Engineer: The target is an MD-2-related lipid-recognition domain-containing protein from Rhipicephalinae ticks: MFPQFYTGGDFKEVRVNPCTQLPCNFERGKSVGIEVDFTPEANFDRLQATFKGELTPGTWLPLPGFKKNACAKSGLECPLEAGKQYTFSKQISVLPSFPTLEIKAEVRLKAGNGTTIFCFYVPVKIV

The starting binder is a nanobody: EVQLVESGGGVVQPGGSLRLSCVASRILSSNNVMAWYRQTPGNQRDWLATILIKEMIGYADSVKGRFTVSRDNAKNTVYLQMNSLRPEDTALYYCRDPRRDYWGQGTLVTVSS

A model of the two together, with the target as the first chain:
């Protein structure tokens, strides 16, 4: 739905639900689903997903509620095969204690060799 | 206007520990981002740690595992616990509200035998 940057792989679509406009409202105490359709350019294994927030320009902190192991419970089968289309899927629980603010969220999938498979950004407002 | 006041600096031997405090004269709500930096003479200020909430903290690689940032919003205070101190940690330590670009005056830490 929303255009994003990536630095590796063939990246077709990002879906964020619920999100009807940007910045996406992430409601405290609720879950948000993120799906990414992509086609990796190489074989990859030992996948890790990261979820970070930019609170001030250039300063990125890990956002809570996101497990790093992307070979489990992410809709992916490891190892990834070059040229095959996959859908990465994760649910993010928004902490009830999270303060109200706007952040630029980064979602990144990395392989065990350090290669970034995809990377995109979502402007988010915690509500 | 917000003032940030650091304290807790001093002289400590290598391997020692110190806890720095940063008290705000008026702290904004839980959405304040607070950070620690340090500066050695002739160099730019180096970022060390940033905290929003206890679940959202970041550290520079040079201090990860040795330094711990925390906050107590009821006291309008941010802390930096520094363990396993080394001579290269000798610096003037600052807290900062990076969204508003407020800086404290700094507190000096000297690690020397």

Where do they meet?

Analyst: The site is largely hydrophobic. The target presents Leu55, Thr56, Thr59, Trp60, Leu61, Pro62 and Leu101 on strands, and Leu63, Pro64, Leu95, Ser97, Phe98, Pro99 and Thr100 on loops. Numbering is sequential along each chain, with no antibody scheme. Every structure and outcome here is a computed prediction about the interface, not a measurement.

Engineer: What do G58A in the binder's CDR2 and P98V in CDR3 do?

Analyst: Gly58 grazes target Leu61, and Pro98 rests against target Thr56. The mutant is a better predicted binder, so both swaps carry forward. Ala58 lightly meets target Trp60, Leu61 and Pro62, and Val98 brushes target Thr56 and Thr59. Binder Met56 gains target Pro64, while binder Thr50 loses target Thr59. Alanine may steady the backbone, though either swap could be responsible.

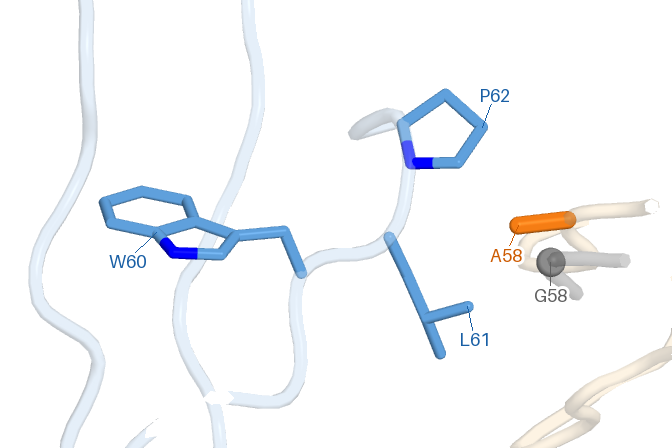
G58A beside target Trp60, Leu61 and Pro62, with the old side chain gray, the new one orange and target residues blue. Throughout, dashed lines are the polar contacts of just the one model drawn; the text follows the consensus of the predictions, so the two can differ.

Engineer: How about T50D with E55Q, both in CDR2?

Analyst: Thr50 sits against target Leu61, and Glu55 against target Pro64 and Leu95. Predicted binding is about the same, and neither swap is kept. Asp50 only skims target Thr59 and Leu61, while Gln55 retains glutamate's partners, suggesting that those contacts need no charge. Binder Val33 gains target Thr59, but binder Ser30 and Arg99 lose their packing against target Pro99 and Thr56, respectively.

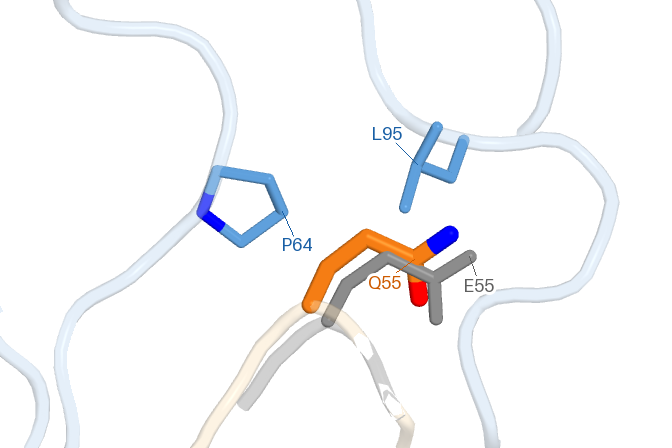
E55Q beside target Pro64 and Leu95.

Engineer: And I53V with I57S in the same loop?

Analyst: Ile53 leans on target Pro99, and Ile57 grazes target Leu61 and Pro62. This is a far poorer predicted binder than the best design so far. It has no reliable placement on the target, so its contacts are unknown. Trimming two hydrophobic side chains may remove support for CDR2.

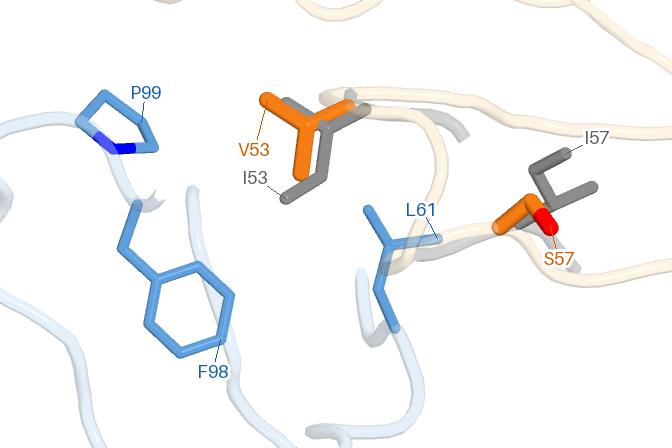
I53V and I57S with target Leu61, Phe98 and Pro99.

Engineer: What if I53V comes with E55Q instead?

Analyst: Ile53 contacts target Pro99, while Glu55 lies along target Pro64 and Leu95. The pair makes a poorer predicted binder, again with uncertain docking. Since E55Q is tolerated alongside T50D, suspicion falls on shortening Ile53, though no mutant tests that alone.

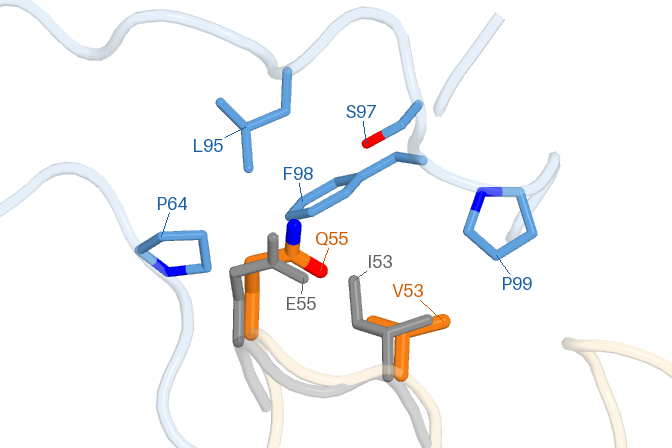
I53V and E55Q with target Pro64, Leu95, Ser97, Phe98 and Pro99.

Engineer: What happens with I51F and A58Y in CDR2?

Analyst: Both original residues lightly touch target Leu61, and Ala58 also brushes target Trp60 and Pro62. The result is a much poorer predicted binder, with no trustworthy pose. Two added rings may crowd the target strand or distort the binder's loop.

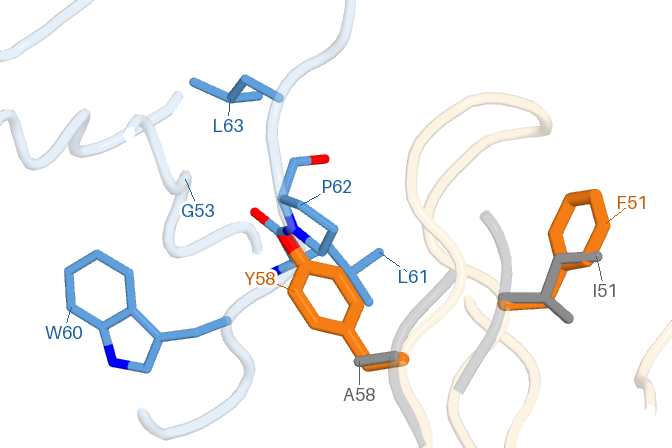
I51F and A58Y laid onto the earlier design's pose, near target Trp60, Leu61, Pro62 and Leu63.

Engineer: How does M56G in CDR2 fare with V98S in CDR3?

Analyst: Met56 nestles among target Leu55, Leu61, Leu63, Pro64 and Phe98, whereas Val98 just reaches target Thr56 and Thr59. This mutant is a far poorer predicted binder and cannot be placed with confidence. Glycine would leave that hydrophobic patch unfilled, a plausible cause, although V98S may contribute.

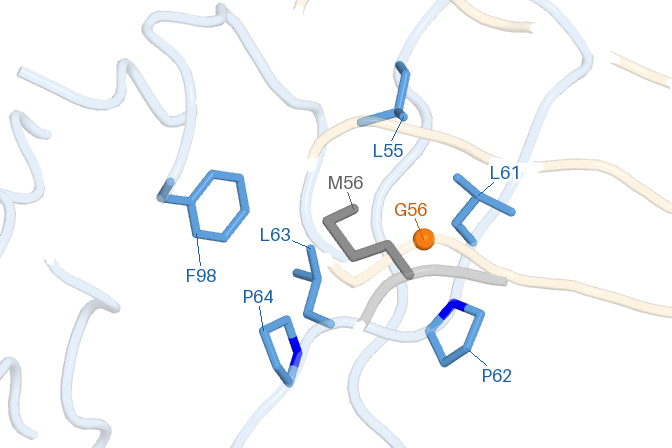
M56G laid onto the earlier design's pose, among target Leu55, Leu61, Leu63, Pro64 and Phe98.

Engineer: What about the CDR2 pair L52V and A58N?

Analyst: Leu52 bridges target Leu55 and Pro99, and Ala58 skims target Trp60, Leu61 and Pro62. A much poorer predicted binder results, its orientation unresolved. Valine may be too short to span strand and loop, or polar asparagine may suit the nonpolar surface badly.

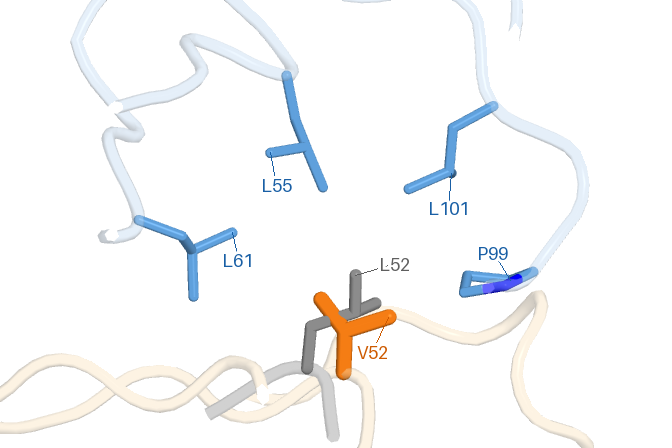
L52V with target Leu55, Leu61, Pro99 and Leu101.

Engineer: In CDR1, what do S30D and N32S do?

Analyst: Ser30 rests on target Pro99, and Asn32 has no consistent target contact. Together the swaps give a better predicted binder, which becomes the best design so far. Asp30 only grazes target Pro99, and Ser32 still lacks a steady partner, so the contacts don't explain the gain. An effect on loop shape is possible.

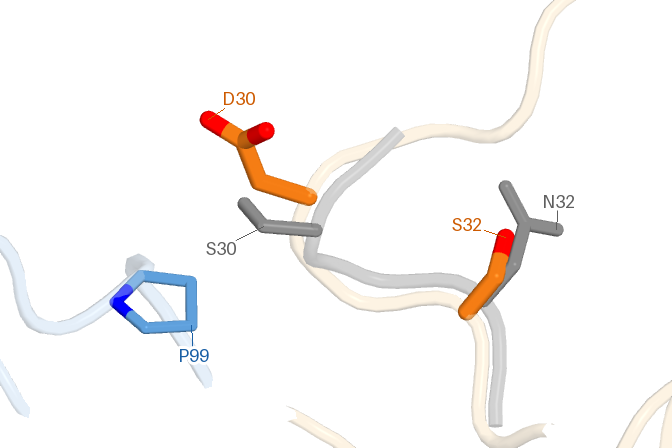
S30D and N32S with target Pro99.

Engineer: From there, what about D30K in CDR1 and T50W in CDR2?

Analyst: Asp30 brushes target Pro99, and Thr50 sits on target Leu61. The mutant is a far poorer predicted binder. Lys30 keeps the light touch, and Trp50 spreads across target Thr59, Trp60 and Leu61. Wider contact need not mean a better fit: the bulky ring may disturb neighbouring packing, or the charge reversal may be costly.

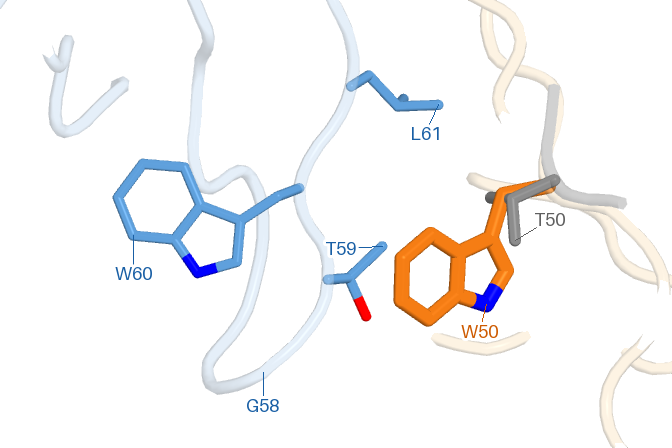
T50W beside target Gly58, Thr59, Trp60 and Leu61.

Engineer: And V33I in CDR1 with M56F in CDR2?

Analyst: Val33 meets target Leu55, which also belongs to the hydrophobic patch around binder Met56. These swaps make a much poorer predicted binder, without a dependable pose. Both preserve hydrophobic character, so shape is the likelier problem. A rigid ring may not fit where flexible methionine does, and isoleucine adds bulk nearby.

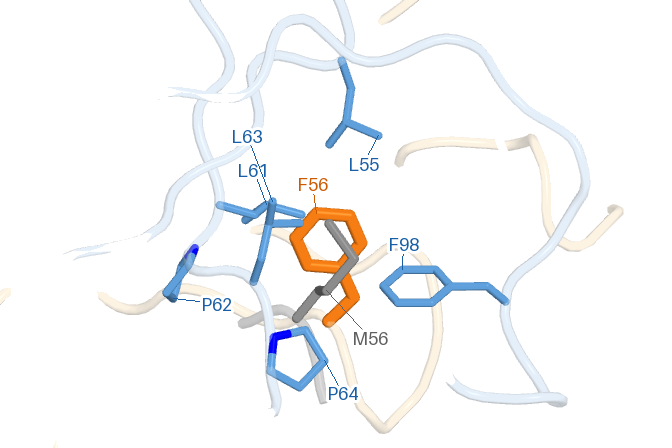
M56F among target Leu55, Leu61, Leu63, Pro64 and Phe98.

Engineer: What comes of D30S with L52F?

Analyst: Asp30 lightly touches target Pro99, and Leu52 lies against target Leu55 and Pro99. This is a far poorer predicted binder, and where it sits is unclear. Phenylalanine may overfill leucine's space, but the mutant also undoes half of the retained CDR1 pair.

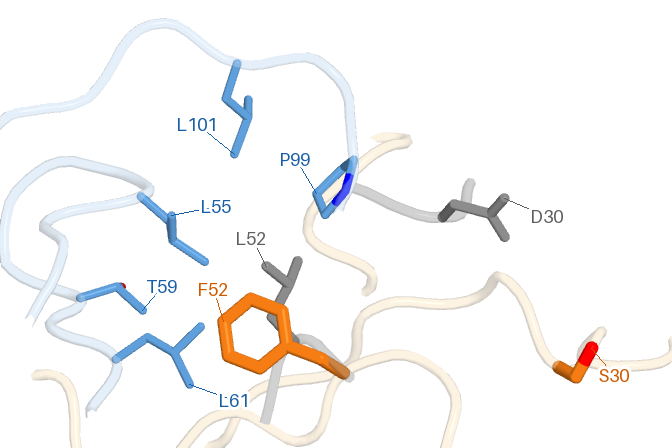
D30S and L52F with target Leu55, Thr59, Leu61, Pro99 and Leu101.

Engineer: How about N31L in CDR1 and V98H in CDR3?

Analyst: Asn31 skims target Pro99, Thr100 and Leu101, and Val98 skims target Thr56 and Thr59. The outcome is a poorer predicted binder. Leu31 settles against target Leu101 and His98 hydrogen-bonds to target Thr59, but binder Leu52 loses target Pro99. The new contacts may not repay that loss of central packing.

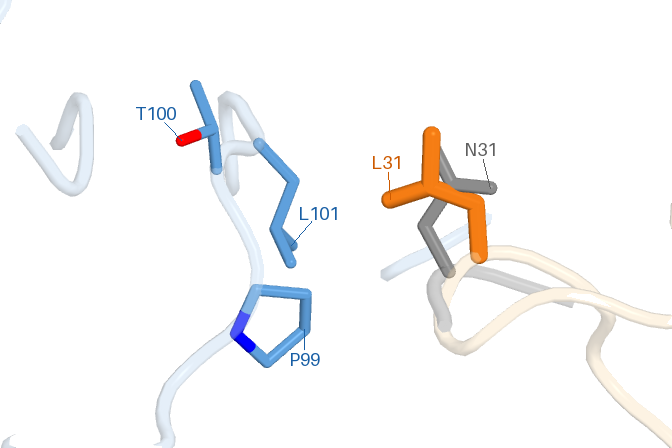
N31L beside target Pro99, Thr100 and Leu101.

Engineer: What do S29P in CDR1 and I57A in CDR2 do?

Analyst: Ser29 has no stable target contact, and Ile57 just reaches target Leu61 and Pro62. This mutant is a better predicted binder, and both swaps stay. Pro29 likewise has no steady partner, and Ala57 keeps the light contacts. Binder Asn31 now presses against target Pro99, while binder Arg99 loses its packing with target Thr56. Proline may stiffen CDR1 usefully, but its effect can't be separated from alanine's.

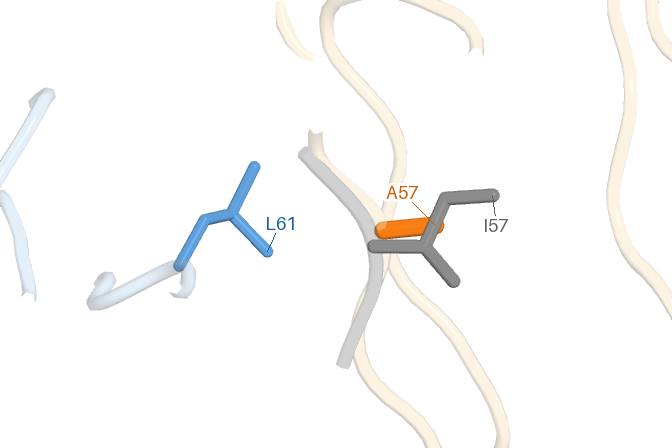
I57A beside target Leu61.

Engineer: What if D30S and S32N restore those two starting residues?

Analyst: In the best design so far, Asp30 rests against target Pro99, and Ser32 has no regular target partner. Reverting them yields a far poorer predicted binder. Ser30 merely grazes target Pro99, Asn32 makes no steady contact, and binder Arg99 regains target Thr56. This supports the value of Asp30 and Ser32 as a pair, perhaps through the shape of CDR1.

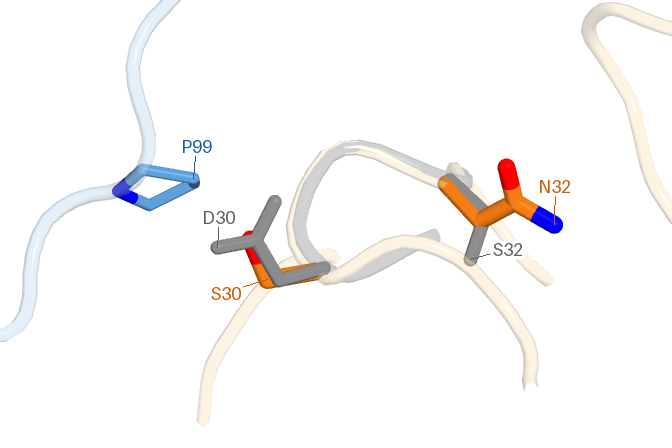
D30S and S32N with target Pro99.

Engineer: And L52I in CDR2 with V98T in CDR3?

Analyst: Leu52 now contacts target Leu55, Pro99 and Leu101, while Val98 brushes target Thr56 and Thr59. The mutant is a much poorer predicted binder. Ile52 keeps target Leu55 and Pro99 but misses Leu101, and Thr98 grazes only target Thr56, against which binder Arg99 packs again. Branching nearer the backbone may spoil the fit at position 52, though threonine's polarity could also matter.

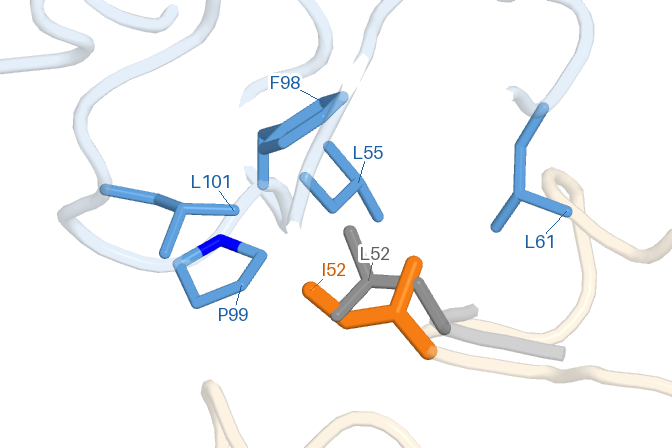
L52I among target Leu55, Leu61, Phe98, Pro99 and Leu101.

Engineer: What about M56L with A58M in CDR2?

Analyst: Met56 lies among target Leu55, Leu61, Leu63, Pro64 and Phe98, and Ala58 lightly meets target Trp60, Leu61 and Pro62. These swaps give a far poorer predicted binder with no convincing placement. Leucine may lack methionine's reach, and binder position 58 may have little room for a long side chain.

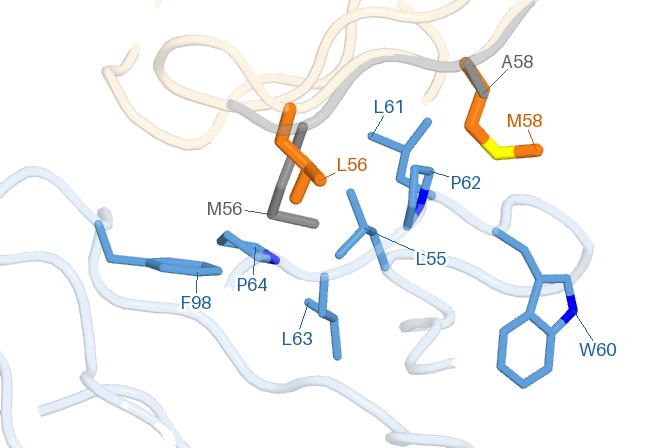
M56L and A58M laid onto the earlier design's pose, with target Leu55, Trp60, Leu61, Pro62, Leu63, Pro64 and Phe98.

Engineer: Which design is best overall?

Analyst: The one carrying S29P, S30D, N32S, I57A, G58A and P98V. It is a far better predicted binder than the start, with moderate confidence in its modelled interface. Its sequence is: EVQLVESGGGVVQPGGSLRLSCVASRILPDNSVMAWYRQTPGNQRDWLATILIKEMAAYADSVKGRFTVSRDNAKNTVYLQMNSLRPEDTALYYCRDVRRDYWGQGTLVTVSS

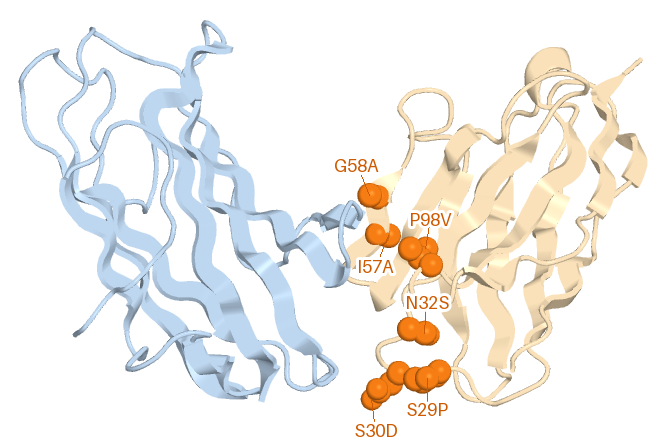
The whole final complex, with the target pale blue, the binder pale orange and side chains that differ from the start as orange spheres.

Engineer: So what does this target want from a binder?

Analyst: The predictions favor closely fitted hydrophobic side chains in CDR2. Flexible Met56 covers target Leu55, Leu61, Leu63, Pro64 and Phe98. Leu52 links target Leu55, Pro99 and Leu101, and Ile53 meets target Phe98 and Pro99.

Around that core, binder Val33 contacts target Leu55, binder Thr50 meets target Leu61, and binder Glu55 lies along target Pro64 and Leu95, where glutamine also seems acceptable. Binder Arg99 hydrogen-bonds to the backbone of target Leu55, and binder Asp30 and Asn31 rest on target Pro99.

The predicted gains come from the binder's periphery, in pairs: Ala58 with Val98, Asp30 with Ser32, and Pro29 with Ala57. The predictions disfavor reshaping binder positions 52, 53 or 56, even conservatively, adding bulk at 50 or 58, and undoing the pair at 30 and 32. Because every mutant carries two swaps, each single-position preference remains an inference.